The site on human SET domain-containing protein 9 (SETD9) posed a mixed chemical problem. Its helices and loops placed aromatic and aliphatic side chains, which tend to avoid water, near arginines and a lysine, which need water or a polar partner. An 84-residue minibinder had to accommodate both kinds.

Target sequence: MPGRLLRGLWQRWRRYKYRFVPWIALNLSHNPRTLRYVPEESKDKVISDEDVLGTLLKVFQALFLNDFNKQSEILSMLPESVKSKYQDLLAVEHQGVKLLENRHQQQSTFKPEEILYKTLGFSVAQATSSLISAGKGVFVTKGLVPKGAVVSMYPGTVYQKYEPIFFQSIGNPFIFRCLDGVLIDGNDKGISKVVYRSCNGRDRLGPLKMSDSTWLTSEIHNPLAVGQYVNNCSNDRAANVCYQEFDVPAVFPIELKQYLPNIAYSYDKQSPLRCVVLVALRDINQGEELFSNYYTIVS

Starting binder: KVRITIEGSDPLKIRQIIDRAIQIALSLGGKVFIELRVEISGDKMTWTVKITVEGLSEEDAQRFAEQIRKIAEQLGVKVEVTIE

A model of the two together, with the target as the first chain:
């Protein structure tokens, strides 16, 4: 009994050690920034997990319907339980094929940013930060963000506790650490980009993607997936968003998973997929840059 | 299709090869896939990296393979590069 318990704890510690060793030894020696995490006693979820889920489903459903002609082809490969959700729209599409073809030919589908605005009443985008030497930032480009709104998502590959994040951690300022030790690698370049794409290809179900890879490109399909470019607050720039962790429930609609900007590094289905959203701490006006109070990014 | 297998215990040198392989392959229009493994035996840690590059012409694949072999030789890292 004691030997088996001690061996189990030691094996867990060795996995945990290798998860952080290259990150701590290599990143901190070249970049003295402090890895920020939310203190354990912090209980500042602004909104419920149900509200987060409801917002994501609303946005992802709108994005899906905006391009329904292409999605209807994918739906034919899915179970009847999924197709039955869209029976009325599939019937209307058959009757209105001529109209939908004209819209498709004219490229009259709305851009993702417009869908976000129509759905939530605001839009966000990355642009050059108002902070000197910070590089990119995220701005409210249209509308008003109400307090408690989900404004953005932190994209990237998700590493469970005790999974080695090794080469990806070297010189990488886009690693987000969750309260329980889950890591999200939001770097859209180099090895991080390749790892994400490799995981996305692994999990693909025919033509249906199980995650969004477009956040790695100039043509983002999920306009919320810009959270890795939200800068930290400072004395001169008060925080207006916070990070909030969210586990994707098992009942999440399979046809909407293509808009999740996160993917698990291992193919272990024992843990739910972790996502991180950014939630408004106050009303945020058009033109304002987003600043967070819990995450430090060194650019 | 080019396959690169890297084994070693010096993570900084291995990372340099990975970074150069990704950079060169993407500049040639290739699609890059990567698998990373670590093996721990006692206090020794050994890393295995498999990189697959698709979408290169035969000529570009041969040039890419030779560039990677040269970089690995300069760093003293053992690599195996095959073209399929």
């Amino acid at each position: 009994m004691p030997g088996r318990l001690l061996r189990g704890l030691w094996q867990r510690w060795r996995r945990y050690k290798y998860r952080f060793v290259p990150w701590i030894a290599l990143n901190l020696s070249h970049n003295p920034r402090t890895l920020r995490y939310v203190p354990e006693e912090s209980k500042d979820k602004v909104i419920s997990d149900e509200d987060v889920l409801g917002t994501l489903l609303k946005v992802f459903q709108a994005l899906f319907l905006n391009d329904f002609n292409k999605q209807s082809e994918i739906l034919s490969m899915l179970p009847e339980s999924v197709k039955s959700k869209y029976q009325d729209l599939l019937a209307v599409e058959h009757q209105g094929v001529k109209l939908l073809e004209n819209r498709h030919q004219q490229q009259s589908t709305f851009k993702p940013e417009e869908i976000l605005y129509k759905t939530l009443g605001f839009s966000v985008a990355q642009a050059t930060s108002s902070l000197i030497s910070a590089g990119k930032g995220v701005f409210v480009t249209k509308g008003l963000v109400p307090k408690g709104a989900v404004v953005s998502m932190y994209p990237g590959t998700v590493y469970q506790k005790y999974e080695p994040i090794f080469f990806q951690s070297i010189g990488n300022p886009f690693i987000f650490r969750c309260l329980d030790g889950v890591l999200i690698d939001g770097n859209d370049k180099g090895i991080s980009k390749v790892v994400y794409r490799s995981c996305n290809g692994r999990d693909r179900l025919g033509p249906l993607k199980m995650s969004d890879s477009t956040w790695l490109t100039s043509e983002i399909h999920n306009p919320l997936a810009v959270g890795q470019y939200v800068n930290n607050c400072s004395n001169d720039r008060a925080a207006n968003v916070c990070y909030q962790e969210f586990d994707v429930p098992a009942v999440f609609p399979i046809e909407l998973k293509q808009y999740l900007p996160n993917i698990a590094y291992s193919y272990d289905k024992q843990s739910p997929l972790r996502c991180v959203v950014l939630v408004a701490l106050r009303d945020i006006n058009q033109g304002e840059e987003l600043f967070s109070n819990y995450y430090t990014i060194v650019s | 299709k080019v396959r690169i297998t890297i084994e070693g215990s010096d993570p900084l040198k291995i990372r340099q090869i990975i970074d150069r392989a990704i950079q060169i392959a993407l500049s040639l229009g290739g699609k890059v896939f990567i698998e990373l493994r670590v093996e721990i035996s006692g206090d020794k840690m050994t890393w295995t990296v498999k990189i697959t590059v698709e979408g290169l012409s035969e000529e570009d694949a041969q040039r890419f393979a030779e560039q990677i072999r040269k970089i690995a030789e300069q760093l003293g890292v053992k690599v195996e590069v095959t073209i399929e």

All structures and outcomes here were computed, with nothing measured in a laboratory. Each round edited the current lead, the best design up to that point.

## Round 1: R15M and W47R

Carrying R15M and W47R, the binder was predicted to bind far more weakly than the starting design. Binder Arg15 had hydrogen-bonded to the backbone of target Phe167 and Ile170, while binder Trp47 had rested against target Phe166 and Phe167. The variant could not be placed reliably. Methionine cannot donate those bonds and arginine puts charge into an aromatic cluster, so either edit may have hurt.

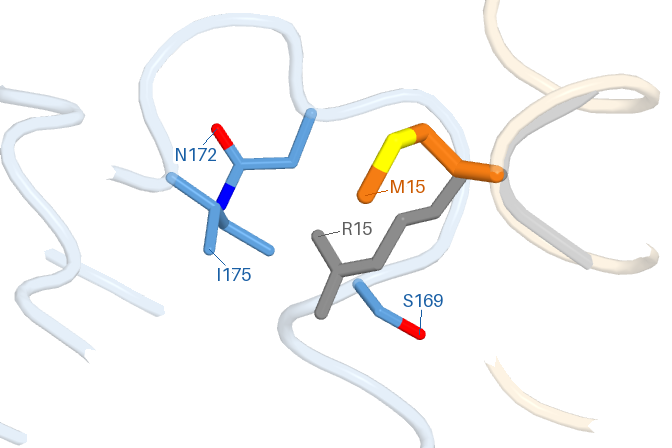
R15M near target Ser169, Asn172 and Ile175 (blue), with the old binder overlaid on the new pose, the old side chain gray and the new orange. Dashes in these pictures mark polar contacts in a single prediction; a bond that most other predictions lack is treated as absent in the text.

## Round 2: L36V and I40V

For L36V with I40V, the computed call was far worse. Binder Leu36 had contacted target Phe167 and Gln168, and binder Ile40 target Tyr18; afterwards the docking was uncertain. Valine is also hydrophobic but smaller, suggesting that reach mattered at one or both positions.

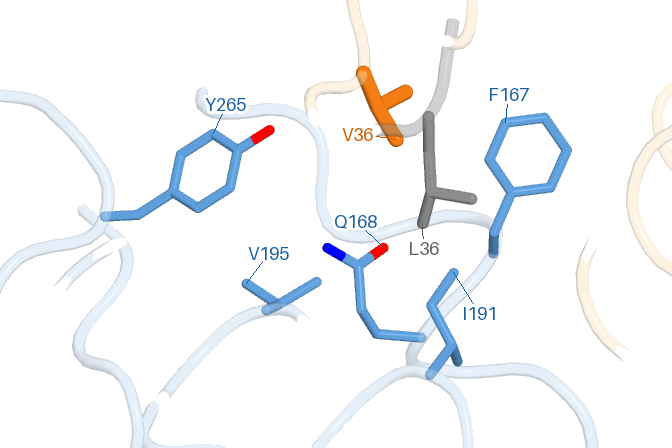
L36V with target Phe167, Gln168, Ile191, Val195 and Tyr265.

## Round 3: I34N and I40E

I34N and I40E, placed in the current lead, shifted predicted binding very unfavorably. Binder Ile34 had nestled among target Ile191, Val194 and Val195, and binder Ile40 against target Tyr18. No dependable arrangement emerged, plausibly because polar side chains are costly to bury against such surfaces.

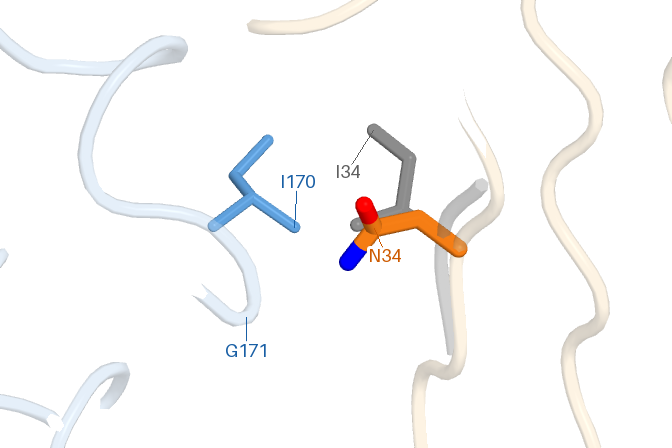
I34N with target Ile170 and Gly171, the old binder overlaid on the new pose.

## Round 4: K31E and I40Y

With K31E and I40Y, predicted binding improved, and both edits were carried forward. Binder Lys31 had lacked a steady partner, whereas Glu31 grazed target Arg197. Binder Tyr40 lay against target Arg15, where isoleucine had met target Tyr18. Charge reversal near one arginine or a ring against another could have helped; the pairing left the credit unassigned.

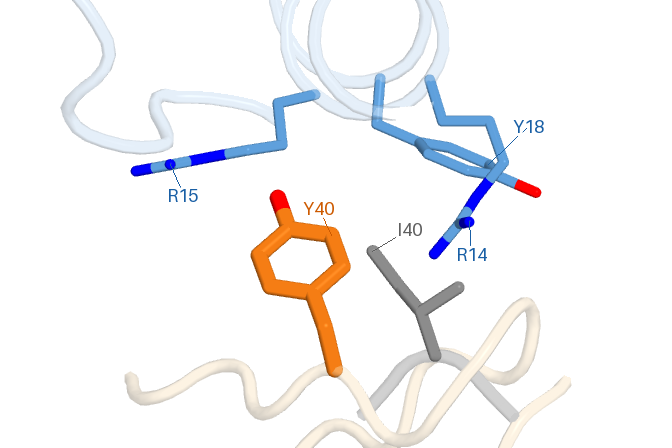
I40Y with target Arg14, Arg15 and Tyr18.

## Round 5: I34L and D43Y

Together, I34L and D43Y destabilized the modelled complex. Binder Leu34 kept isoleucine's hydrophobic partners and its backbone hydrogen bond to target Ser198. Binder Asp43 had brushed target Arg14, while Tyr43 made a backbone hydrogen bond to target Tyr18. Elsewhere, binder Arg15 lost its bond to target Ile170, but binder Glu35 gained one to target Tyr267. These mixed changes did not clearly explain the decline.

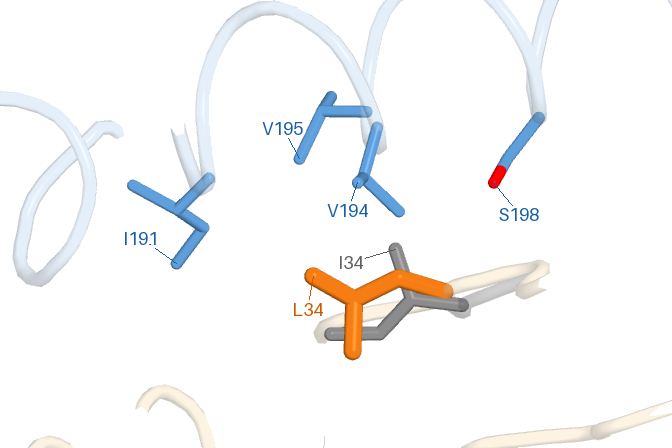
I34L with target Ile191, Val194, Val195 and Ser198.

## Round 6: E31K and V32Y

E31K with V32Y was flagged for a large predicted affinity loss. Binder Glu31 had skimmed target Arg197 and binder Val32 had sat against target Val194, but the variant had no trustworthy placement. Tyrosine may have been too bulky, the restored lysine may have repelled the arginine, or both.

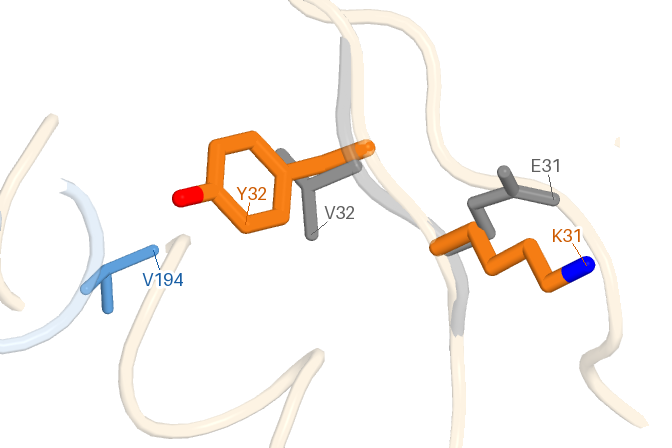
V32Y and E31K with target Val194, the old binder overlaid on the new pose.

## Round 7: F33W

Carrying F33W, the binder roughly matched the current lead in predicted binding, and the edit was not kept. Binder Phe33 had only brushed target Val194 and Ser198; tryptophan spread over target Arg197, Ser198 and Gly201. Contacts elsewhere came and went, possibly offsetting the broader packing.

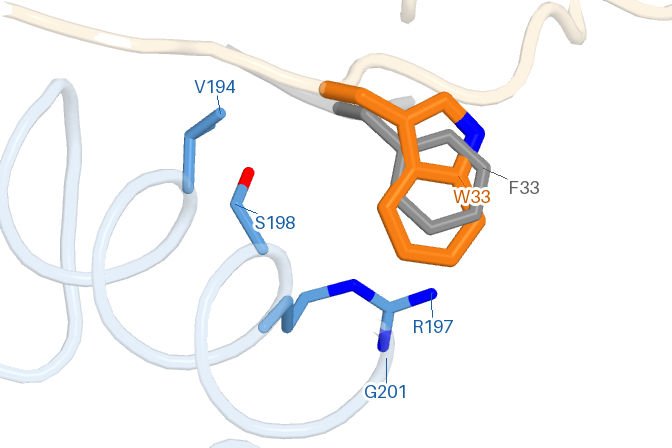
F33W with target Val194, Arg197, Ser198 and Gly201.

## Round 8: F33E and D43E

The computed verdict on F33E with D43E was far worse. Binder Phe33 had made only glancing contact with target Val194 and Ser198, as had binder Asp43 with target Arg14. Such light contacts did not explain why the variant lacked a credible binding mode.

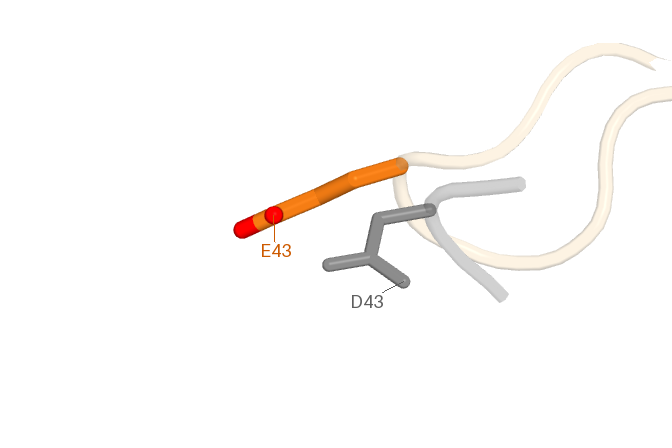
D43E, with the old binder overlaid on the new pose and no target residue close enough to draw.

## Round 9: E31K and I34F

Introduced into the current lead, E31K and I34F shifted predicted binding sharply for the worse, leaving the binder's position unresolved. A rigid ring may not have fitted where binder Ile34 met target Ile191, Val194 and Val195. However, binder position 31 again turned positive near target Arg197, so neither edit could be blamed alone.

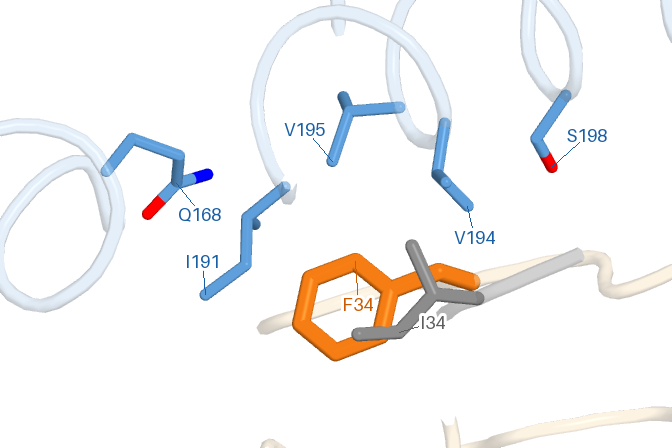
I34F with target Gln168, Ile191, Val194, Val195 and Ser198.

## Round 10: F33Y and M45W

With F33Y and M45W, predicted binding improved slightly, and both joined the current lead. Binder Tyr33 kept phenylalanine's light contacts and added a faint one with target Arg197. Binder Trp45 leaned on target Tyr18, as methionine had. Its broad ring may have suited that aromatic partner better, though neither edit was tested separately.

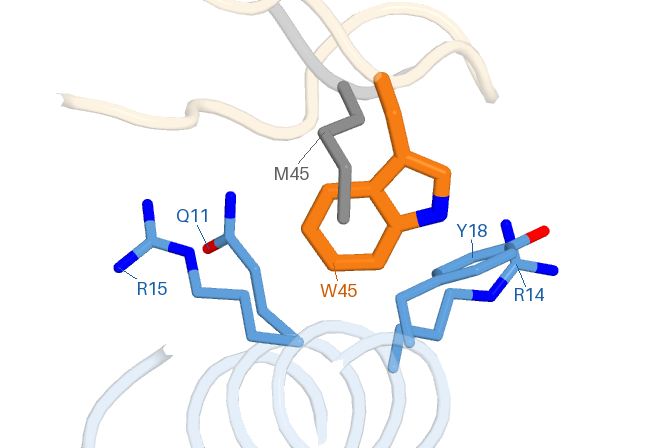
M45W with target Gln11, Arg14, Arg15 and Tyr18.

## Round 11: L36E and W45M

L36E and W45M greatly destabilized the modelled complex. Binder Leu36 had pressed against target Phe167, with a backbone hydrogen bond to target Tyr265, and binder Trp45 had covered target Tyr18. No reliable geometry remained. Since earlier leads had tolerated Met45, a carboxylate beside target Phe167 seemed the likelier cause, although it was not isolated.

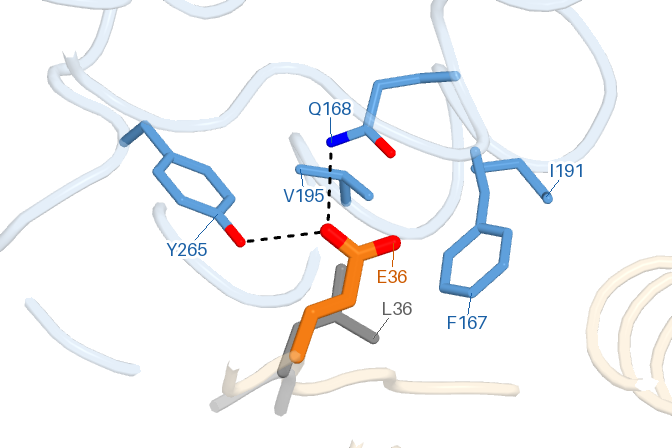
L36E with target Phe167, Gln168, Ile191, Val195 and Tyr265.

## Round 12: L26Q

L26Q was flagged as making little difference to predicted affinity and was set aside. Binder Leu26 had no consistent target contact, and glutamine only just reached target Val194. The position apparently did not need a hydrophobic side chain.

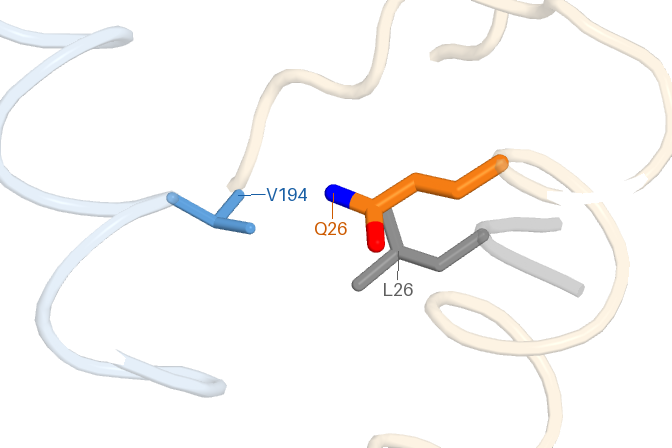
L26Q with target Val194.

## Round 13: E31Q

Carrying E31Q, the binder was predicted to bind about as well as the current lead, which kept Glu31. Glutamine gave up the faint contact with target Arg197, suggesting that a negative charge here contributed little in this design.

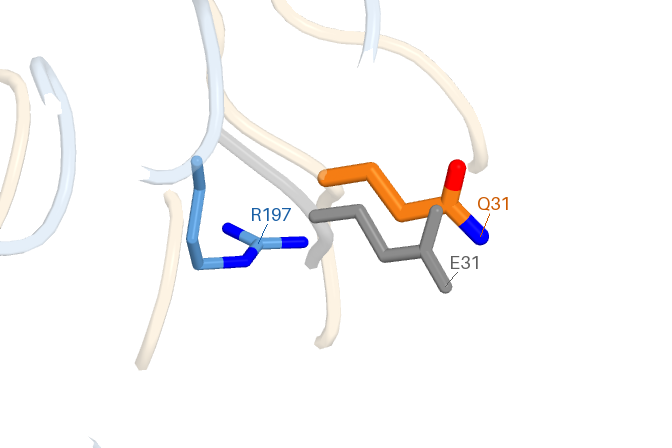
E31Q with target Arg197.

## Round 14: L26E

For L26E, the computed call was better, and the edit was kept. Where binder Leu26 had lacked a partner, glutamate formed a salt bridge with target Lys193. The similarly sized but neutral glutamine had brought no gain, which pointed to charge as the reason.

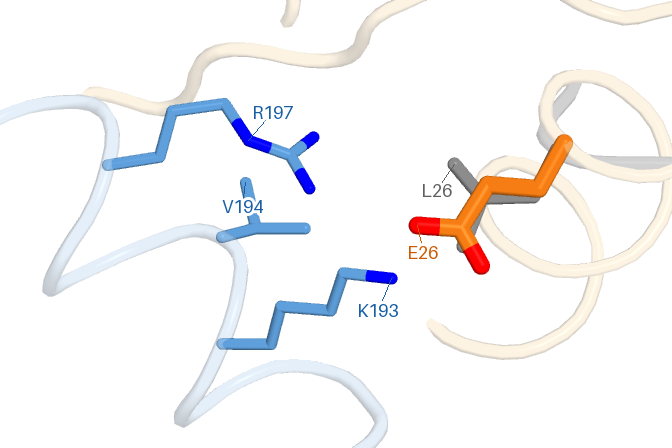
L26E with target Lys193, Val194 and Arg197.

## What the predictions favored

The best design overall combined L26E, K31E, F33Y, I40Y and M45W. It had a confidently modelled interface and was predicted to bind far better than the start.

Final binder: KVRITIEGSDPLKIRQIIDRAIQIAESLGGEVYIELRVEYSGDKWTWTVKITVEGLSEEDAQRFAEQIRKIAEQLGVKVEVTIE

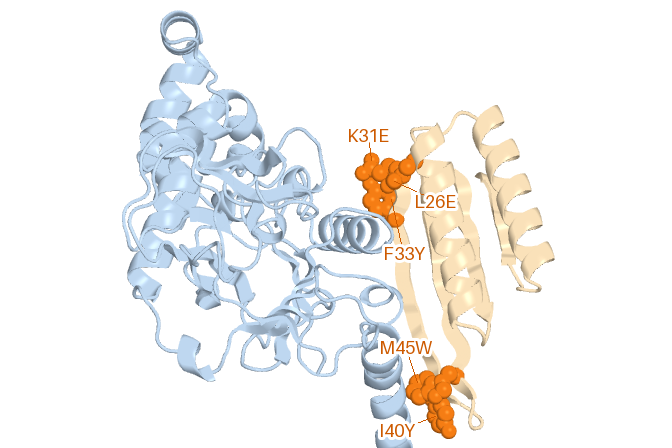
The whole final complex, with the target pale blue, the binder pale orange and side chains that differ from the start as orange spheres.

The predictions favored a hydrophobic center that stayed as it began. Binder Pro11, Ile14, Ile18, Leu36 and Trp47 surrounded target Phe167, while binder Ile22, Val32 and Ile34 covered the patch formed by target Ile191, Val194 and Val195. Binder Arg15 added hydrogen bonds to the target backbone.

Around that center, the clearest preference was an acid at binder position 26, facing target Lys193. Binder Glu31 formed a salt bridge with target Arg197 in the final model, though glutamine had served about equally earlier. Aromatics at binder positions 33, 40 and 45 met target Arg197, Arg14 and Tyr18 respectively, Tyr40 through a hydrogen bond, but each arrived in a paired edit.

The losses also came in pairs, so the cautions are tentative. The predictions favored keeping binder Arg15 and Trp47, avoiding charged or polar replacements at hydrophobic contacts, and preserving the size and shape of the aliphatic side chains at binder positions 32, 34 and 36.